An aspartate closes the target sequence, offering a binder a carboxylate at the very end of the chain. The target is the RNA-binding protein KhpA from Rubrobacter xylanophilus, or possibly one domain of it, and the binder is an antibody Fv.

Target: MLRVLVRPLVERPEEVEVSGREEGSRVRLTLRVAEEDMGRVIGRQGRTINAIRKVVKAASVRLGKRVNVEVPD

Starting design: VH: QVQLKESGPGILQPSQTLSLTCSFSGFSEDDDYLRVSWIRQPSGKGLEWLAHIEDYGPDRYNPSLKSRLKISKDTSNNQVFLKITSVDTADTATYYCVQRRGRYWGQGTSVTVSS VL: DIVLTQSPGSLAVSLGQRATISCRASESVREGSYNDLHWYQQKPGQPPKLLIYRASRRASGIPDRFSGSGSRTDFTLTINPVEADDVATYYCQQTLEYPYTFGAGTKLEIK

Predicted starting complex, target first:
Amino acid sequence: MLRVLVRPLVERPEEVEVSGREEGSRVRLTLRVAEEDMGRVIGRQGRTINAIRKVVKAASVRLGKRVNVEVPD
Amino acid sequence: QVQLKESGPGILQPSQTLSLTCSFSGFSEDDDYLRVSWIRQPSGKGLEWLAHIEDYGPDRYNPSLKSRLKISKDTSNNQVFLKITSVDTADTATYYCVQRRGRYWGQGTSVTVSS
Amino acid sequence: DIVLTQSPGSLAVSLGQRATISCRASESVREGSYNDLHWYQQKPGQPPKLLIYRASRRASGIPDRFSGSGSRTDFTLTINPVEADDVATYYCQQTLEYPYTFGAGTKLEIK
């Protein structure tokens, strides 16, 4: 789901990568995009990425997992 | 056009609290998000990451100094702050604020903790 | 903590030749297809300047003679050809795991 939400927002959708790691009852999703696309994904004051997190969280509730989305450098 | 500038006290005595300010400007509307790190460098030595603050995640601290560090922001004035409590001579260094994965660095502010 | 070991500690290279600087990580800095390993140049009295990010991508405004390679634990910065303006200390950094860490640096000189 995360990849599908992000690809329309960026100039280089081919560079969008999502990786996951299960850490007990938690899942850490790492979102990586081209450097020039970081501002598009994060949005002003983080508003876009936080909206994405809410959608991902809502989708993950049925799986019984807590999902954290990280956007590293 | 992007500018970062650190300010601090210059000289402190041991046990005092070091307060640092990073002032920034020149970011475009499409690139207006916050991710600021503090990194220090003792004279003639390597680089040490201390903390970062961002619009889209939790504050993060170097665990070796975590109980002594507090990072905060004032978005309306485009400033980020770092406090280091109970300083010692080992905290003597140049302190840098850094944005955008190290794409932008301030010139640094020198801090000396003298006994 | 992920320890980054740079080698050599210093090197001297003739103008126009190739310089090769190594950074080895104590643990893999790869997640997915990305390596969170970056290279900086620092001249005396100046802050560090980003050269290479994610192991192999040149930062904006960095000339083609700087290149990065490697994966997981073994990384290389190559400067070819070396120019006089390249006299500096070079650092690698990882940003996969907190705390973020730097290598101890490699000083490049022209002989």

Structures and outcomes here all come from computation, and no affinity has been measured. Numbering runs sequentially along each chain. Antibody residues are marked heavy-chain or light-chain, and unmarked residues, such as that terminal Asp73, are the target's. Each trial is compared with the parent, the best design so far.

The first trial is heavy-chain p.Glu54Met, at a CDR-H2 position with no lasting target contact. The predicted outcome is a gain in binding, and this becomes the parent. The methionine makes no steady contact either. Heavy-chain Tyr56 picks up Val71 while heavy-chain Arg60 loses Glu70, so the contacts offer no clear explanation.

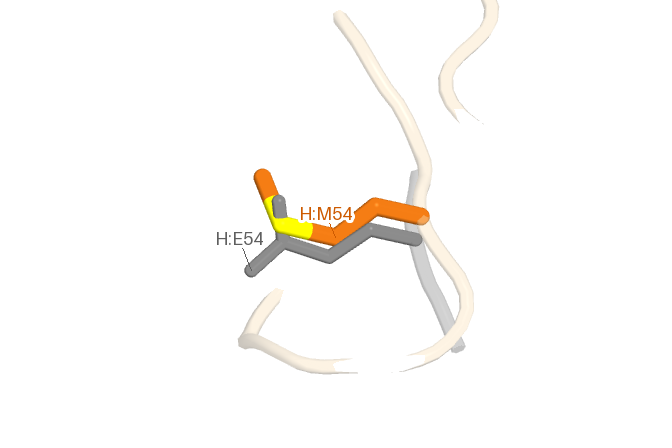
Heavy-chain p.Glu54Met, with the old side chain gray and the new one orange; target residues, blue in these close-ups, are too distant to appear. Only one of the repeated predictions is pictured each time, with dashes for its possible hydrogen bonds; the description keeps to bonds found in a majority of the models.

Next come heavy-chain p.Tyr33Val and p.Tyr56Trp. In CDR-H1, heavy-chain Tyr33 lies against Met38, Gly39 and Ile42; heavy-chain Tyr56 touches Ile42 and Val71, and its backbone hydrogen-bonds to Arg53. The variant should bind more tightly than the parent, and both edits stay. The valine keeps Ile42, while the tryptophan extends to Met38, Ile49 and Asp73. The smaller residue may make room for the larger, though neither is tested alone.

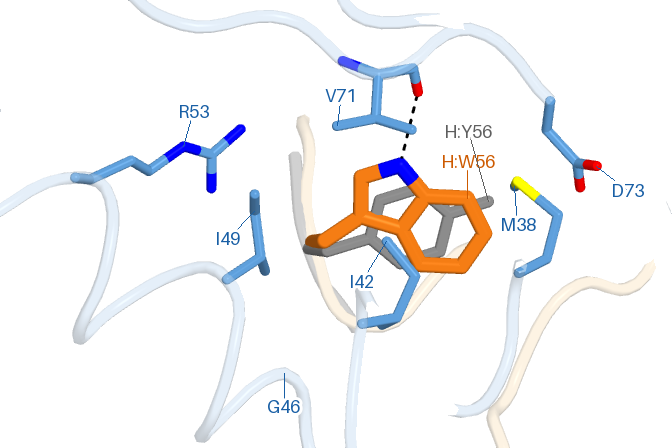
Heavy-chain p.Tyr56Trp with target Met38, Ile42, Ile49, Arg53, Val71 and Asp73.

Heavy-chain p.Arg35Thr arrives with light-chain p.Asp36Asn and p.Tyr53Val. The CDR-H1 arginine bridges Glu35 and Asp73, the CDR-L1 aspartate pairs with Arg32, and the framework tyrosine rests against Glu35. Here's my read: probably a large loss in predicted affinity. Threonine and asparagine manage only hydrogen bonds, to Asp73 and Arg32 respectively, and valine loses contact. I suspect the acidic patch misses the arginine's charge and reach.

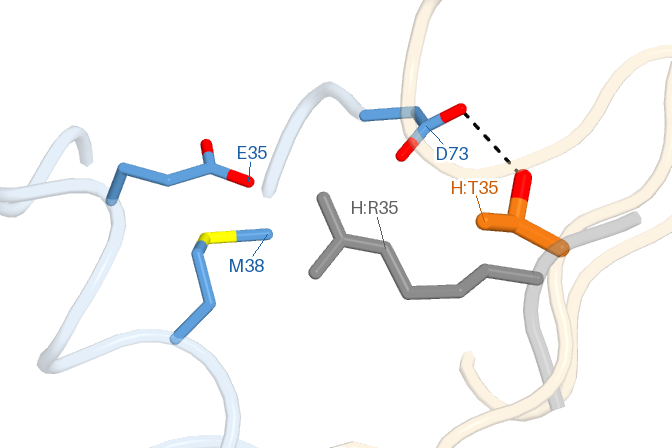
Heavy-chain p.Arg35Thr with target Glu35, Met38 and Asp73.

Light-chain p.Tyr34His changes a CDR-L1 ring that lies over Glu17, Arg32 and Val33 and hydrogen-bonds to the backbone of Glu15 and Val33. For modelled binding, the edit is harmful. Histidine still covers Glu17 and Arg32 but drops the hydrogen bonds, presumably because it cannot reach as far as the tyrosine hydroxyl.

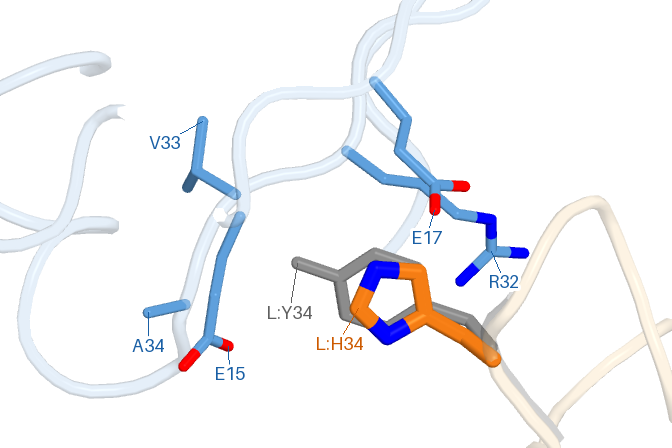
Light-chain p.Tyr34His with target Glu15, Glu17, Arg32 and Val33.

Heavy-chain p.Arg35His comes with light-chain p.Arg54Met, p.Thr95Lys and p.Tyr100Asn. Heavy-chain Arg35 still bridges Glu35 and Asp73. Light-chain Arg54, in CDR-L2, hydrogen-bonds to Val33's backbone; in CDR-L3, light-chain Thr95 grazes Asp73 and light-chain Tyr100 bonds to its backbone. The predicted outcome is a large loss of binding. Lysine gains a salt bridge to Asp73, but histidine forms none, and methionine and asparagine lose their predecessors' hydrogen bonds. Added charge nearby apparently cannot cover these losses.

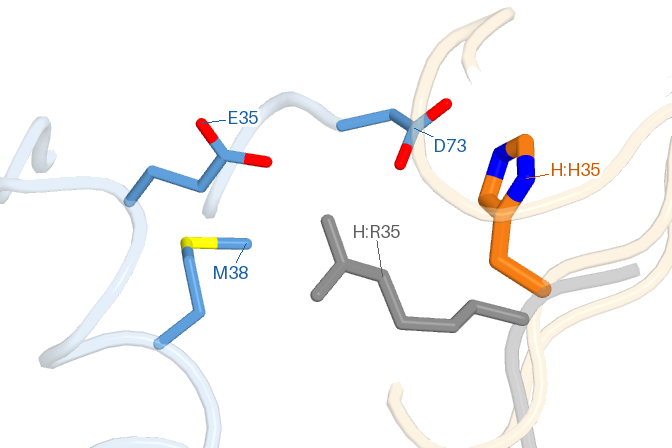
Heavy-chain p.Arg35His with target Glu35, Met38 and Asp73.

Now take heavy-chain p.Trp56Tyr and p.Arg101Tyr with light-chain p.Tyr34Asn and p.Tyr53Thr. The tryptophan covers the hydrophobic patch around Ile42, the CDR-H3 arginine links Glu35 to Asp73's backbone, and the light-chain tyrosines hold the Glu15 to Val33 surface and Glu35 respectively. This variant should bind far less tightly than the parent. The pose shifts: heavy-chain Tyr56 leaves Ile42, heavy-chain Tyr101 settles against Pro72 and Asp73, and light-chain Asn34 bonds to Glu17 instead. Releasing Glu35 from several sides may be what lets the antibody slide.

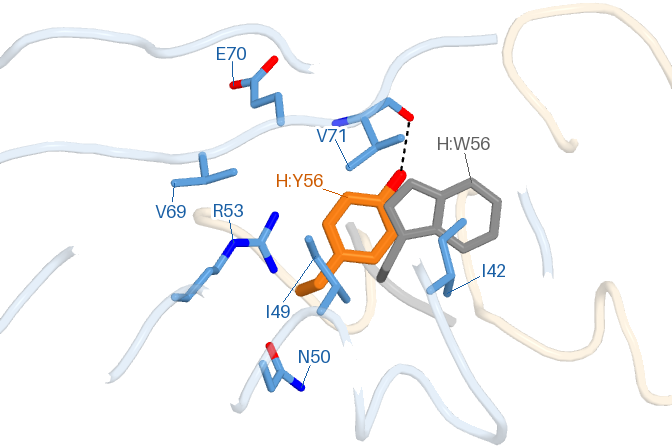
Heavy-chain p.Trp56Tyr with target Ile42, Ile49, Arg53 and Val71.

Heavy-chain p.Val33Pro, p.Trp56Val and p.Arg100Leu are combined with light-chain p.Asp36Asn. The valine and tryptophan share Ile42, the CDR-H3 arginine pairs with Glu35, and the aspartate with Arg32. My read is a probable steep fall in predicted affinity. The antibody cannot be placed reliably, so there are no new contacts to interpret. Losing both the aromatic cover and charge pairs is a plausible cause.

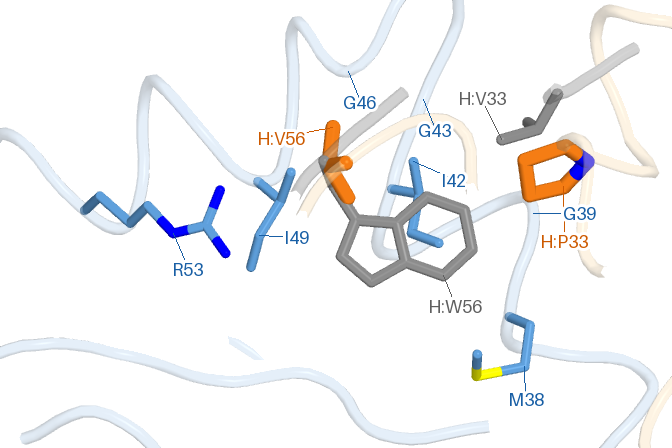
Heavy-chain p.Trp56Val and p.Val33Pro with target Met38, Gly39, Ile42 and Ile49.

Heavy-chain p.Arg101Ala and light-chain p.Tyr34Phe alter the link between Glu35 and Asp73 and the ring bonded to the Glu15 and Val33 backbone. For predicted binding, the pair is detrimental. Alanine only brushes Asp73, though heavy-chain Arg103 steps in at Glu35. Phenylalanine keeps the ring contacts without the hydrogen bonds, as histidine did, which again suggests the hydroxyl matters.

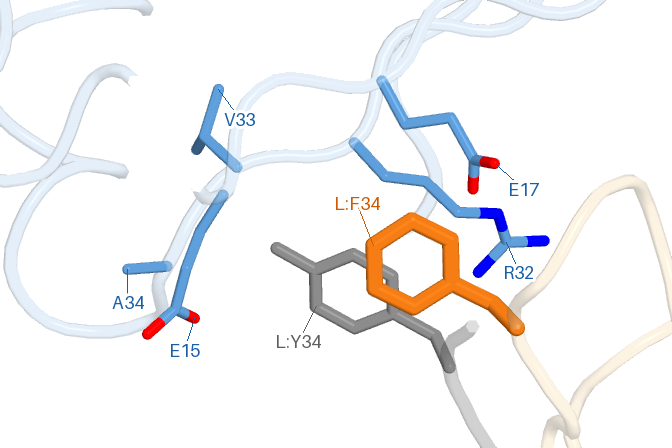
Light-chain p.Tyr34Phe with target Glu15, Glu17, Arg32 and Val33.

Heavy-chain p.Asp31Gly and p.Trp56Tyr go in with light-chain p.Asp36Ser and p.Tyr100Leu. Heavy-chain Asp31 has no stable partner and the tryptophan spans the Ile42 patch; light-chain Asp36 pairs with Arg32, and light-chain Tyr100 bonds to Asp73's backbone. The computed outcome is a loss of binding. The new tyrosine keeps Ile42 and Val71 but gives up Met38 and Ile49, serine offers Arg32 only a hydrogen bond, and leucine loses touch. Several small losses probably accumulate without compensation.

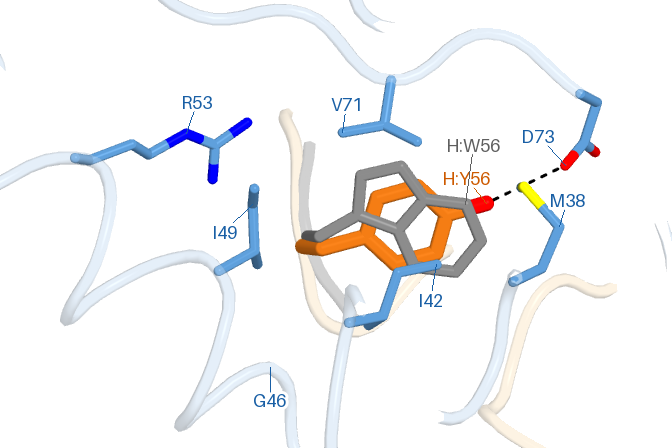
Heavy-chain p.Trp56Tyr with target Met38, Ile42, Ile49 and Val71.

The next edits are all heavy-chain: p.Asp32Gln, p.His52Lys, p.Trp56Tyr and p.Gly57Asp. The aspartate pairs with Arg44, the histidine hydrogen-bonds to Asp73, the tryptophan covers the Ile42 patch, and the glycine has no steady contact. This variant should bind more tightly, and it replaces the parent. Glutamine hydrogen-bonds to Arg44 and tyrosine covers less, but heavy-chain Lys52 forms a salt bridge with Asp73, and heavy-chain Asp57 with Arg53. Those charge pairs likely outweigh the smaller ring, so tryptophan appears dispensable.

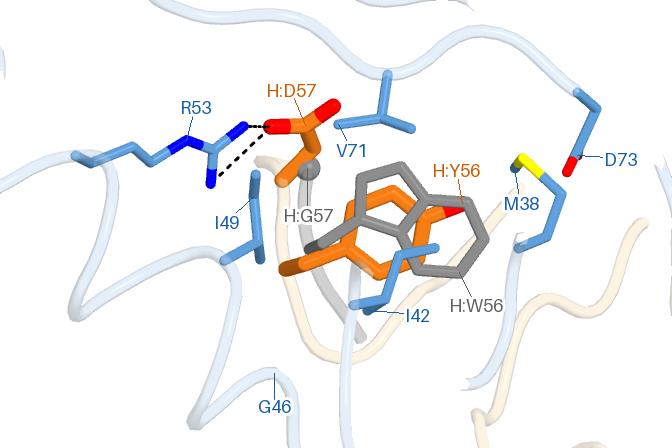
Heavy-chain p.Trp56Tyr and p.Gly57Asp with target Ile42, Ile49 and Arg53.

Heavy-chain p.Arg103Ser and light-chain p.Tyr53Asp both change partners of Glu35, one a salt bridge and the other a ring contact. Here's my read: probably a drop in predicted affinity. Neither replacement holds the target, although heavy-chain Arg35 regains Glu35. An aspartate near that glutamate may also be repelled.

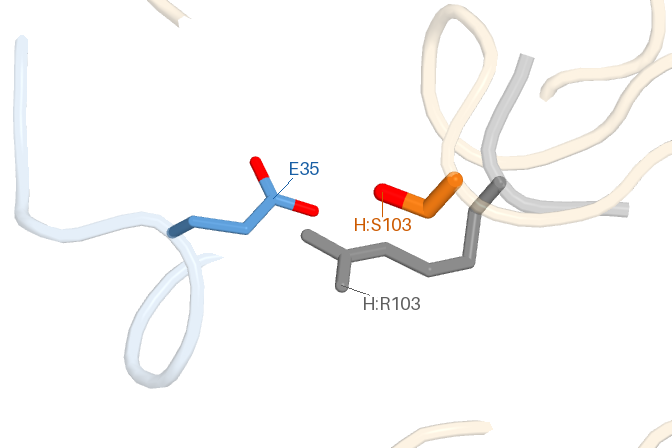
Heavy-chain p.Arg103Ser with target Glu35.

Heavy-chain p.Arg103His is tried with light-chain p.Glu31Ser and p.Asp36Phe. The arginine pairs with Glu35, both acids pair with Arg32, and the glutamate also contacts Ser19 and Thr30. For modelled binding, the combination is beneficial, making it the new parent. Histidine keeps a hydrogen bond to Glu35, serine hydrogen-bonds to Arg32, and phenylalanine lies against Arg32, Pro72 and Asp73. The ring may repay the lost salt bridges by burying surface, which asparagine and serine at that position could not.

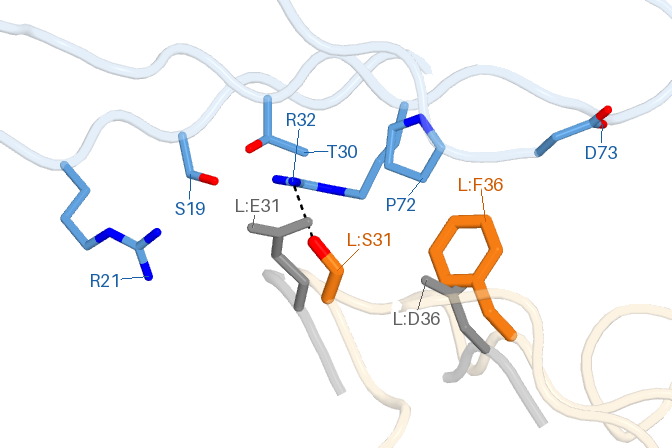
Light-chain p.Glu31Ser and p.Asp36Phe with target Ser19, Thr30, Arg32, Pro72 and Asp73.

Light-chain p.Arg54Tyr and p.Arg57Lys change CDR-L2, where the first arginine now holds Glu35 and Val33's backbone and the second pairs with Glu15. The predicted outcome is a large loss of binding. Tyrosine touches Asp73 instead, and lysine hardly reaches Glu15. Arginine's length and multiple hydrogen-bond donors seem to matter here, beyond its charge.

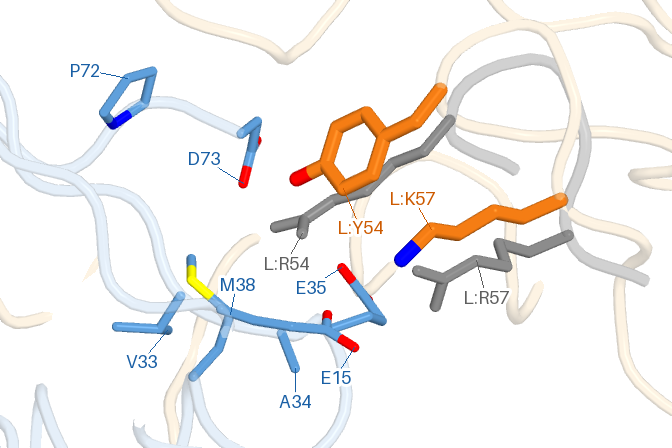
Light-chain p.Arg54Tyr and p.Arg57Lys with target Glu15, Val33, Glu35 and Asp73.

Heavy-chain p.Asp55Gly and p.Tyr56Phe accompany light-chain p.Ser31Thr and p.Arg57Tyr. The old residues contact Gln45, Ile42 and Arg53, Arg32, and Glu15, in that order. The variant should bind much less tightly than the parent. Phenylalanine and threonine preserve and even extend their contacts, so suspicion falls on glycine, which loses the hydrogen bond to Gln45's backbone, and tyrosine, which abandons Glu15.

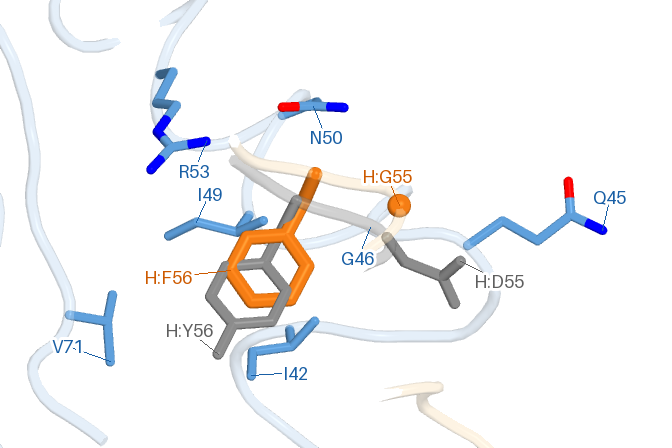
Heavy-chain p.Tyr56Phe and p.Asp55Gly with target Ile42, Gln45, Ile49 and Arg53.

Heavy-chain p.Asp57Leu and p.Arg100Ile join light-chain p.Phe36Val and p.Arg54Ile. The aspartate pairs with Arg53, the heavy-chain arginine skims Glu35 and Glu36, the phenylalanine spans Arg32 to Asp73, and the light-chain arginine holds Val33 and Glu35. My read is probably a large loss in predicted affinity. No trustworthy pose emerges, so I can only infer that aliphatic side chains suit this charged surface poorly.

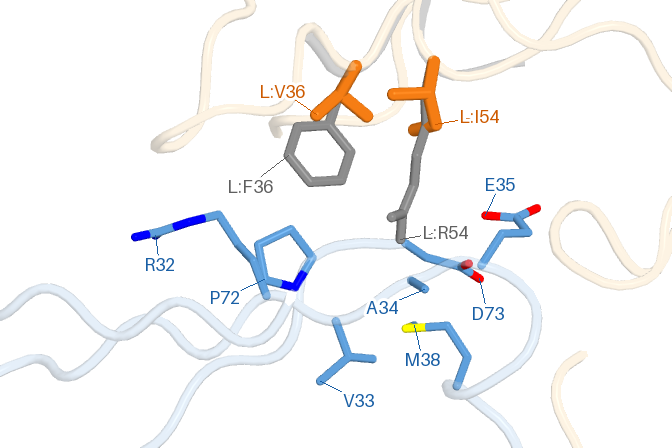
Light-chain p.Arg54Ile and p.Phe36Val laid onto the parent's pose, with target Arg32, Val33, Glu35, Pro72 and Asp73.

The best design overall is the one that introduced light-chain Phe36, predicted to bind far better than the start, with a confidently modelled interface. It carries heavy-chain p.Asp32Gln, p.Tyr33Val, p.His52Lys, p.Glu54Met, p.Gly57Asp and p.Arg103His, plus light-chain p.Glu31Ser and p.Asp36Phe.

Final design: VH: QVQLKESGPGILQPSQTLSLTCSFSGFSEDDQVLRVSWIRQPSGKGLEWLAKIMDYDPDRYNPSLKSRLKISKDTSNNQVFLKITSVDTADTATYYCVQRRGHYWGQGTSVTVSS VL: DIVLTQSPGSLAVSLGQRATISCRASESVRSGSYNFLHWYQQKPGQPPKLLIYRASRRASGIPDRFSGSGSRTDFTLTINPVEADDVATYYCQQTLEYPYTFGAGTKLEIK

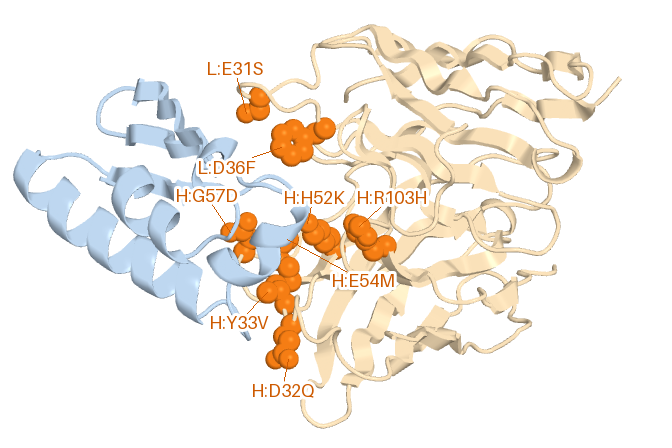
The final complex, with the target pale blue, the binder pale orange and side chains differing from the start as orange spheres.

The predictions favor long basic side chains around Asp73 and Glu35: heavy-chain Arg35, Lys52 and Arg101, and light-chain Arg54, supported by light-chain Tyr53 and heavy-chain His103. Along the strand edge they favor light-chain Arg57 for Glu15, light-chain Tyr34 with its hydroxyl, and, at Arg32, light-chain Ser31 beside the aromatic light-chain Phe36. The Ile42 patch suits a small hydrophobic residue at heavy-chain 33 and an aromatic at heavy-chain 56, flanked by heavy-chain Asp55 for Gln45 and Asp57 for Arg53.

They disfavor shortening or neutralizing the arginines at heavy-chain 35 and 101 and light-chain 54 and 57, replacing light-chain Tyr34 or Tyr53, and trading charged contacts wholesale for aliphatic ones. Most edits came in groups, so these preferences are largely inferred; only heavy-chain Met54 and light-chain Tyr34 are backed by single-edit trials.